# Side-chain requirements of a minibinder against a DUF2132 domain-containing protein

The surface covered by the binder was a patch of helices and loops on a DUF2132 domain-containing protein from Pseudomonadota. It combined aromatic and positively charged side chains with a largely polar stretch. The binder was an 86-residue minibinder that faced this patch mainly with its second and third helices. All structures and changes in binding described here were predicted, and none was measured.

Target sequence: MTNPSAKDPLHGVTLEALLNRLVARFGWEQLAKRININCFKSDPSIKSSLKFLRRTPWARKEVEDLYLASLNDAHTTEPQPPADNPWNNRQRK

Starting binder sequence: SIYYLFLAIAEKMKEAKKNGDLKKYKSYRNLSLDVLDPAQYYIKNPEIDPKEAQREFVEFLKGWLEDDEDIDEEDAKEFMDAFLNQ

Co-folded model of the target and the binder:
Amino acid sequence: MTNPSAKDPLHGVTLEALLNRLVARFGWEQLAKRININCFKSDPSIKSSLKFLRRTPWARKEVEDLYLASLNDAHTTEPQPPADNPWNNRQRK
Amino acid sequence: SIYYLFLAIAEKMKEAKKNGDLKKYKSYRNLSLDVLDPAQYYIKNPEIDPKEAQREFVEFLKGWLEDDEDIDEEDAKEFMDAFLNQ
Repeated sequence: MTNPSAKDPLHGVTLEALLNRLVARFGWEQLAKRININCFKSDPSIKSSLKFLRRTPWARKEVEDLYLASLNDAHTTEPQPPADNPWNNRQRK
Repeated sequence: SIYYLFLAIAEKMKEAKKNGDLKKYKSYRNLSLDVLDPAQYYIKNPEIDPKEAQREFVEFLKGWLEDDEDIDEEDAKEFMDAFLNQ
């Protein structure tokens, strides 16, 4: 169970635990396609990814959003559509 | 500027490779890759105040370098100075 509580599904979930769950579910390749950051593509590891994500709130938010979406969209998994504007596509592959 | 930062990192990568220091080489390479993402983020989000973007990037760079075990304080200062054009 990756959701610690109904009113705050991230309650008690460390960034490390959240990332481990995403990697276990998607693997690094699929994770990199959903969140386009270099730490998921080049020599990926939990350690190097945490180093980047702890200091990058916008990227951490993308990872958290993907985690929450993965809890809800087991039957509706689809690539996030590209935005008209590249800077709006944090959810892009 | 970010370009001077990349140039400084590239020079340190060349030195580390020449000296056979694989741990430093990997750290410099990872730094260069990890700074690309916030650089592109600010380009893609031009509504962010440039002064605020610079402050956020300095905090990111400082934190990244403080967590790294292989890049020494002198090189970390050189990277910070290269970004700030100092």

On the target, F52 and W58 supplied the aromatic surface and K51 and R55 the positive charge, while the polar stretch included N38, S42 and D43. Each step introduced a mutation into the reference, meaning the best design up to that point, and was judged against it. The starting design was the first reference.

## 1. P46G

With P46G, the binder scored far below the reference. Binder P46 lay in a loop and had no stable contact with the target, yet the glycine variant could not be placed with confidence. Proline restricts the backbone and glycine frees it, so the mutation may have loosened a loop that positioned the binding helices.

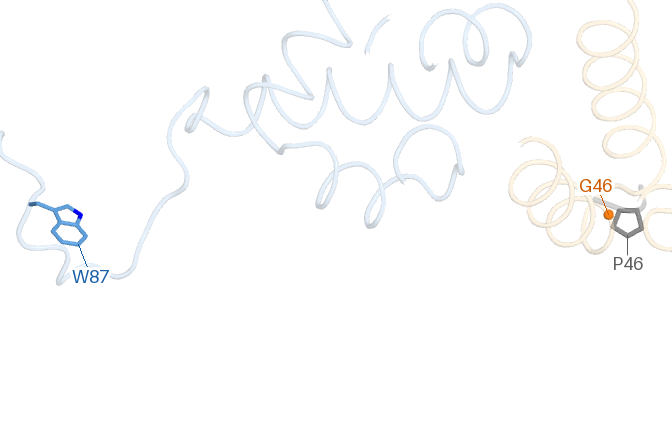
P46G near target W87, with the old side chain in gray, the new one in orange and the target in blue. Throughout, dashed lines are the polar contacts of just the one model drawn; the text counts only contacts that most of the models share.

## 2. R29Y

R29Y, in helix 2, weakened the modelled interaction. The arginine had only grazed target D43, and the tyrosine variant gave no reliable binding geometry. A positive charge near that aspartate probably offered an attraction that a neutral ring could not replace.

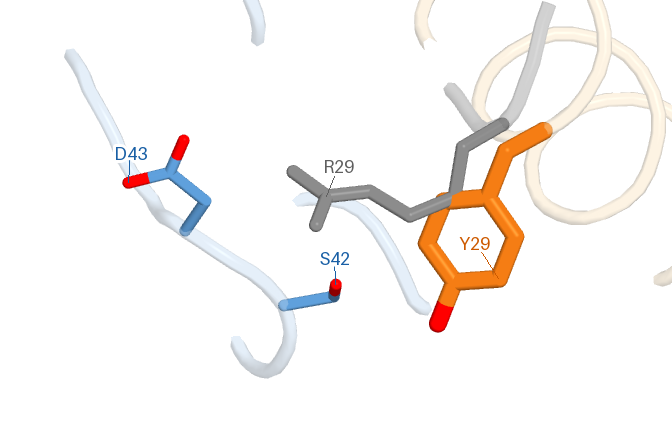
R29Y beside target S42 and D43.

## 3. D37L

The D37L variant was predicted to bind far worse. From helix 2, the aspartate had rested against target I37, N38, F52 and W58, with hydrogen bonds to N38 that included its backbone. A leucine side chain cannot form such bonds, which plausibly explained why no dependable complex emerged.

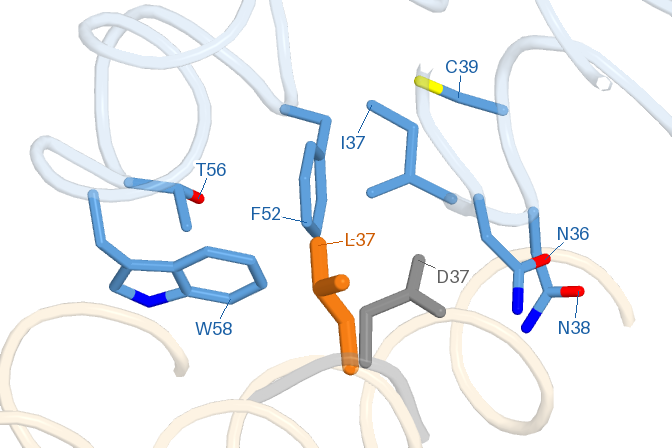
D37L, with the variant laid onto the earlier pose, among target residues including I37, N38, F52 and W58.

## 4. N45M

The loop mutation N45M made the modelled interaction much weaker. Binder N45 had no persistent partner on the target, and the placement of the variant was uncertain, so contacts did not explain the loss. Asparagine often stabilises turns and may have done so here.

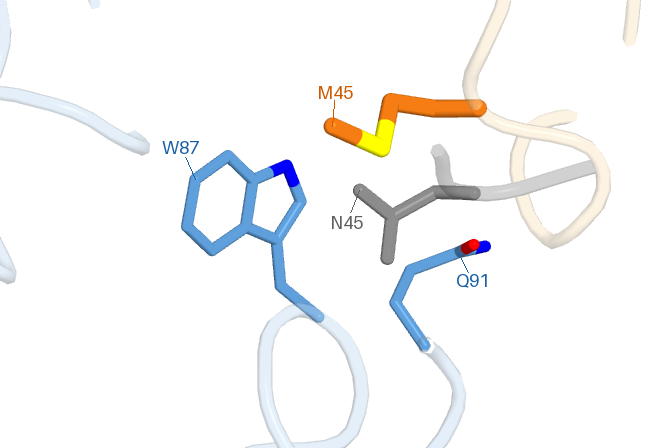
N45M with target W87 and Q91.

## 5. D34S

D34S scored below the reference, which therefore remained the starting design. The aspartate, in helix 2, had lain against target F52, whereas the serine variant had no well-defined position on the target. Either the lost charge or the shorter side chain could have been responsible.

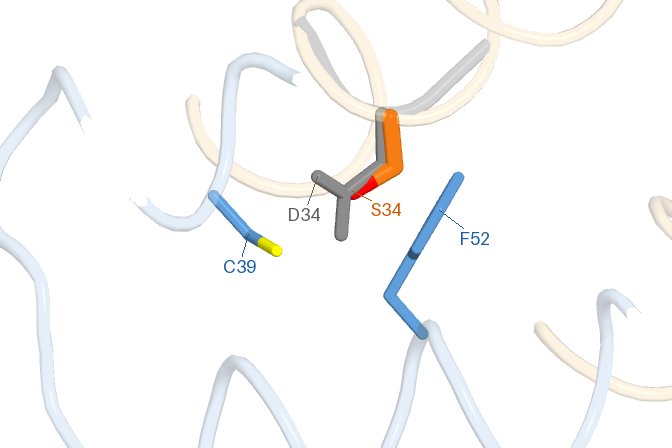
D34S next to target C39 and F52.

## 6. K44F

K44F was predicted to bind better and was carried forward. Neither lysine nor phenylalanine at this helix 2 position made lasting contact with the target. Elsewhere, however, binder Y42 met target W58, binder F60 met target T56, and binder W64 met target F52. The benefit thus appeared indirect, perhaps arising from a change in how the helices sat on the patch.

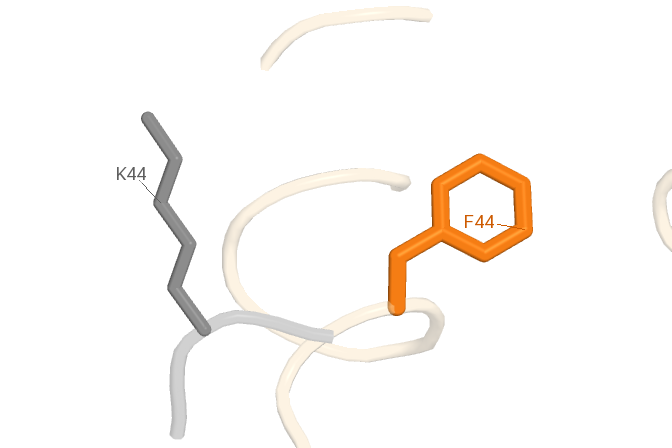
K44F, with the old binder laid onto the new pose and no target residue close enough to be drawn.

## 7. P38V

The modelled interaction became much stronger with P38V, and K44F+P38V became the reference. The proline had touched target F52 and W58, while valine touched only F52. The contacts of binder Y42 with target W58 and binder W64 with target F52 also disappeared, so added contact could not account for the gain. More likely, valine regularised helix 2 by restoring the backbone hydrogen-bond donor that proline lacks, while remaining compact and nonpolar.

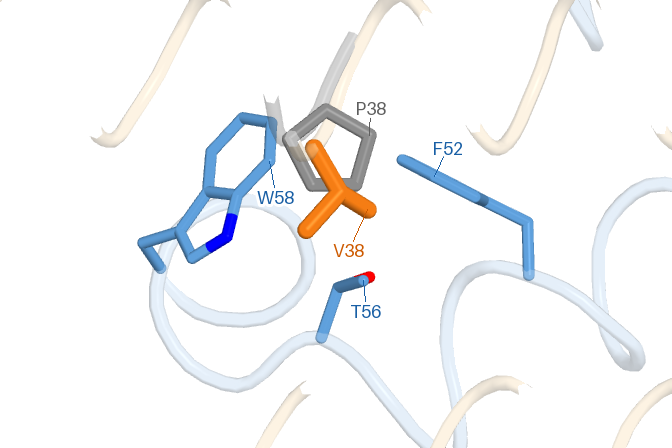
P38V facing target F52, T56 and W58.

## 8. W64M

W64M, in helix 3, scored above the reference and was kept alongside K44F+P38V. Tryptophan had leaned on target K51 alone. Methionine lay against both K51 and R55 and added a backbone hydrogen bond with K51, while binder N30 gained a hydrogen bond to target S42. A slender, flexible side chain presumably fitted the hydrocarbon stems of the two basic residues better than a rigid indole.

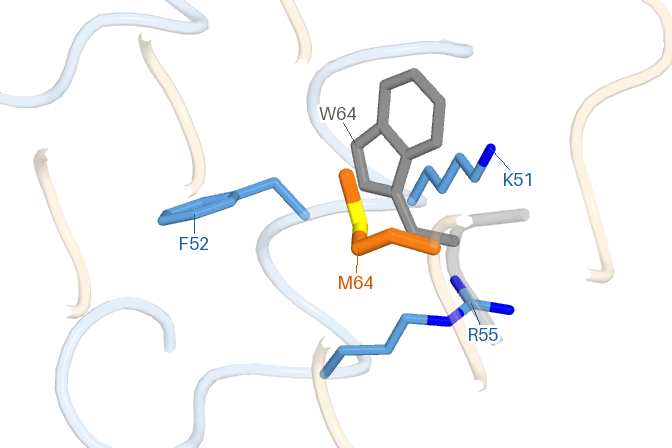
W64M with target K51, F52 and R55.

## 9. L33D

Predicted binding worsened with L33D, in helix 2. Aspartate preserved the leucine's contact and backbone hydrogen bond with target N38 and added a hydrogen bond to target S42, and binder M64 reached target F52. However, binder N30 lost its hydrogen bonds to target S42 and D43, and binder R29 lost the salt bridge it had by then formed with D43. The new carboxylate seemed to disrupt a polar network worth more than the bond it contributed.

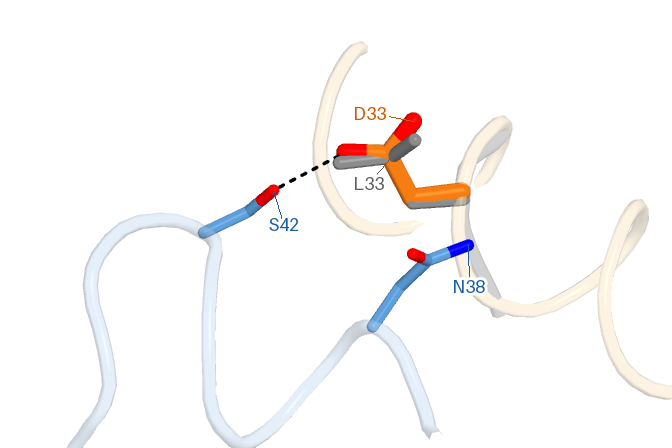
L33D near target N38 and S42, with the old binder laid onto the new pose.

## 10. F60K

The F60K variant scored far below the reference. In helix 3, the phenylalanine had been nestled against target F52, R55 and T56, and with lysine no trustworthy arrangement of the complex was obtained. Removing the ring and bringing a positive charge close to target R55 were both likely penalties.

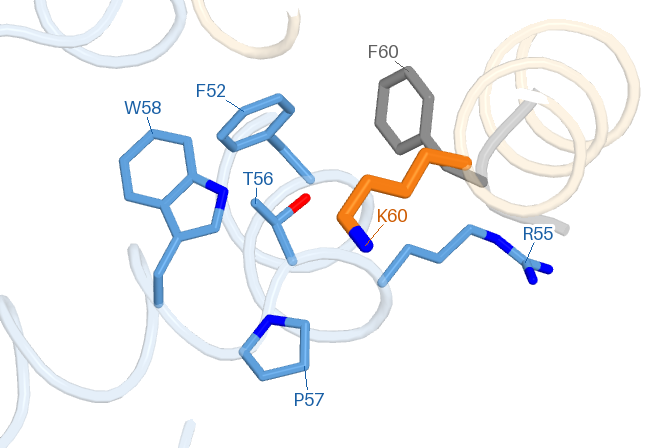
F60K among target F52, R55, T56, P57 and W58.

## 11. D34T

D34T greatly weakened the modelled interaction. Threonine touched target F52 just as aspartate had, leaving the result unexplained by contacts. Together with D34S, it suggested that a small hydroxyl side chain could not stand in for the carboxylate. The branching of threonine, which is often unfavourable in helices, may have added to the cost.

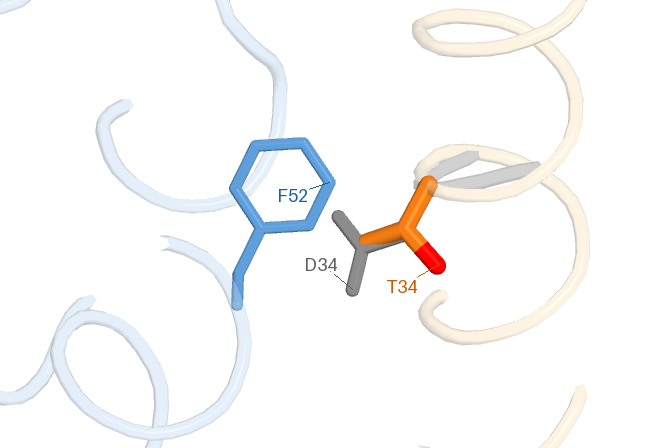
D34T beside target F52, with the old binder laid onto the new pose.

## 12. G63S

G63S left predicted binding essentially unchanged and was not adopted. Serine retained the glycine's backbone hydrogen bond with target R55, and added a further hydrogen bond and close contact with the same residue. These additions on helix 3 may have done little more than replace interactions with water.

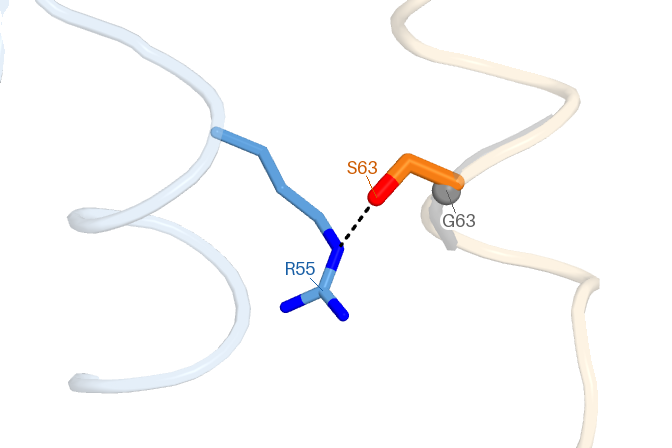
G63S next to target R55, with the old binder laid onto the new pose.

## 13. V38Y

The binder carrying V38Y was predicted to bind worse. Valine had sat against target F52, but tyrosine met target T56 instead, and binder F60 lost its own contact with that threonine. The larger ring apparently did not fit the space occupied by valine and competed with a neighbour.

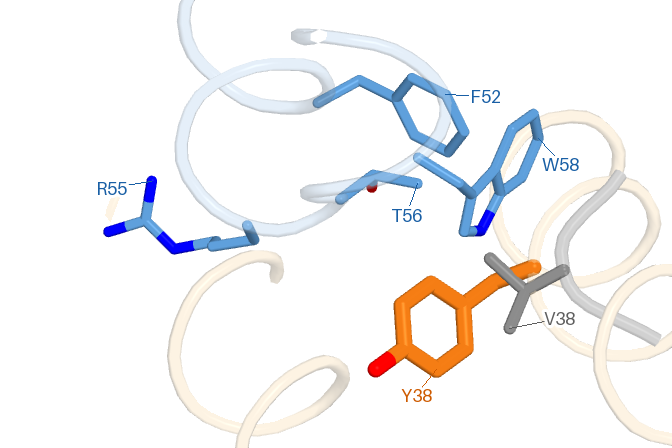
V38Y with target F52, R55, T56 and W58.

## 14. F60Q

F60Q scored below the reference. Glutamine stayed in touch with target T56, reached P57 and hydrogen-bonded to W58, but gave up the ring's contacts with target F52 and R55. Binder M64 also lost its hold on target K51 and R55. This suggested that the phenylalanine helped to seat the adjoining turn of helix 3.

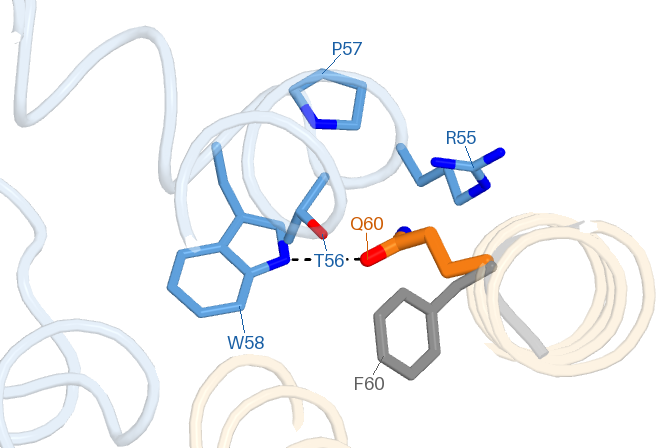
F60Q near target R55, T56, P57 and W58, with the old binder laid onto the new pose.

## 15. D68E

With D68E, the design scored about level with the reference, and aspartate was retained. Both acids formed a salt bridge from this loop position to target K51, and the longer glutamate also lay against the lysine. The shared charge appeared to matter more than side-chain length.

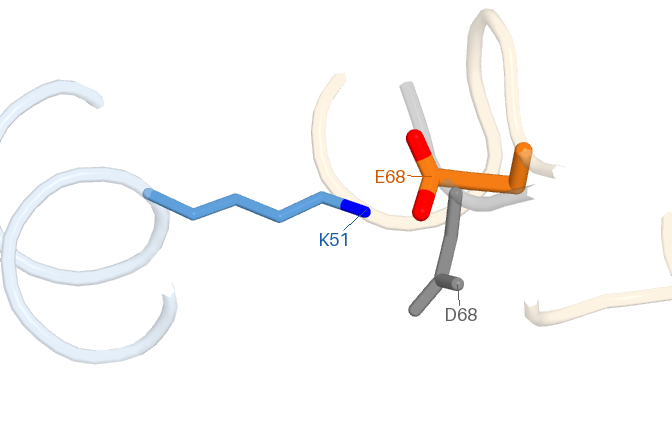
D68E beside target K51.

## 16. F60D

The modelled interaction was far weaker after F60D. Aspartate exchanged the ring's contacts with target F52, R55 and T56 for a hydrogen bond to target W58, which binder Y42 now also touched. Binder D37 parted from target F52, and binder G63 and M64 lost their backbone hydrogen bonds with target R55 and K51, respectively. As positive, neutral and negative replacements had all fared worse, loss of the nonpolar ring was the likeliest common cause.

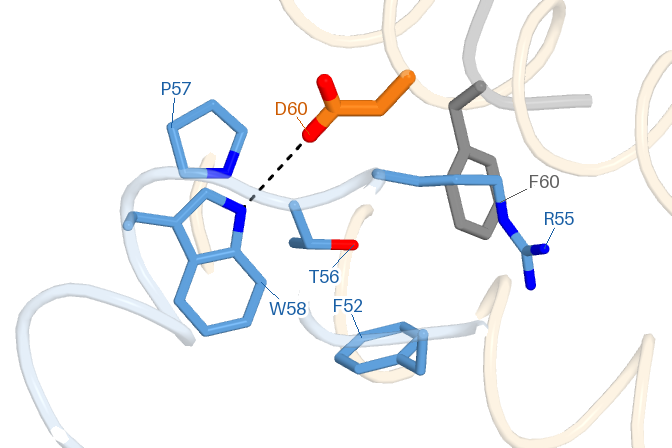
F60D among target F52, R55, T56, P57 and W58.

## 17. M64D

M64D was predicted to bind much worse. Aspartate still touched target R55 and formed a salt bridge with it, but the methionine's contact and backbone hydrogen bond with target K51 were gone. Both tryptophan and methionine had reached that lysine, so nonpolar reach seemed more valuable here than a complementary charge.

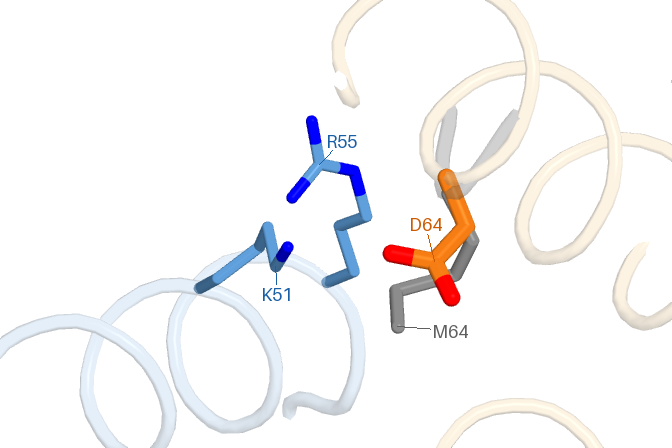
M64D with target K51 and R55, the old binder laid onto the new pose.

## 18. L33G

L33G made no appreciable difference to predicted binding, and the reference stood. Glycine only brushed target N38, where leucine had made close contact and a backbone hydrogen bond. Binder D37 also lost its packing and a hydrogen bond with N38, but binder N30 and D34 each gained a hydrogen bond with that residue. The rearranged bonds may have offset the losses.

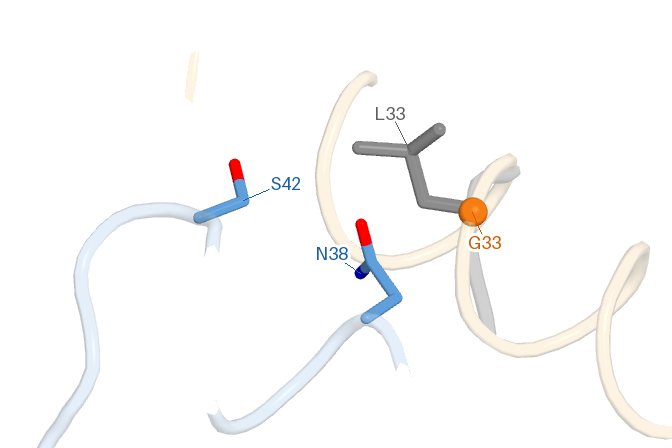
L33G near target N38 and S42.

## The best design and what the target favoured

The best design of the series was K44F+P38V+W64M, which scored far above the starting design and had a confidently predicted interface.

Final binder sequence: SIYYLFLAIAEKMKEAKKNGDLKKYKSYRNLSLDVLDVAQYYIFNPEIDPKEAQREFVEFLKGMLEDDEDIDEEDAKEFMDAFLNQ

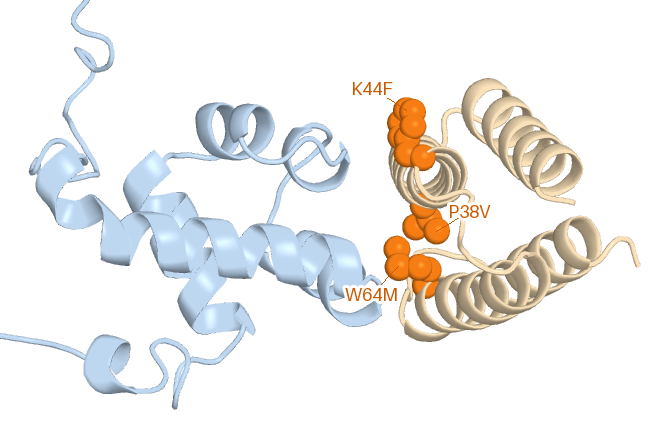
The whole final complex, with the target in pale blue, the binder in pale orange and the side chains of K44F+P38V+W64M as orange spheres.

The predictions favoured a nonpolar centre around target F52 and the stems of K51 and R55. On the binder, this meant an aromatic ring at position 60, a compact hydrophobic residue compatible with a helix at 38, and a flexible hydrophobic chain at 64. Binder Y41, which was not varied, covered target W58, and phenylalanine was preferred to lysine at binder position 44 despite making no steady contact.

Around this centre, the models favoured matched polar groups. Binder D37 hydrogen-bonded to target N38, binder R29 and N30 engaged the target loop bearing S42 and D43, and binder D67 and D68 paired with target R55 and K51, respectively. Aspartate was preferred at binder position 34, whereas either acid served at 68, glycine or serine at 63, and leucine or glycine at 33.

The predictions argued against polar or charged residues at binder position 60, proline or a bulky ring at 38, and aspartate at 33 or 64. They also disfavoured tyrosine at 29, leucine at 37, small hydroxyl residues at 34, and the replacements tried for binder loop residues N45 and P46. An added hydrogen bond or salt bridge brought no predicted benefit when it came at the expense of the nonpolar centre or an existing polar network.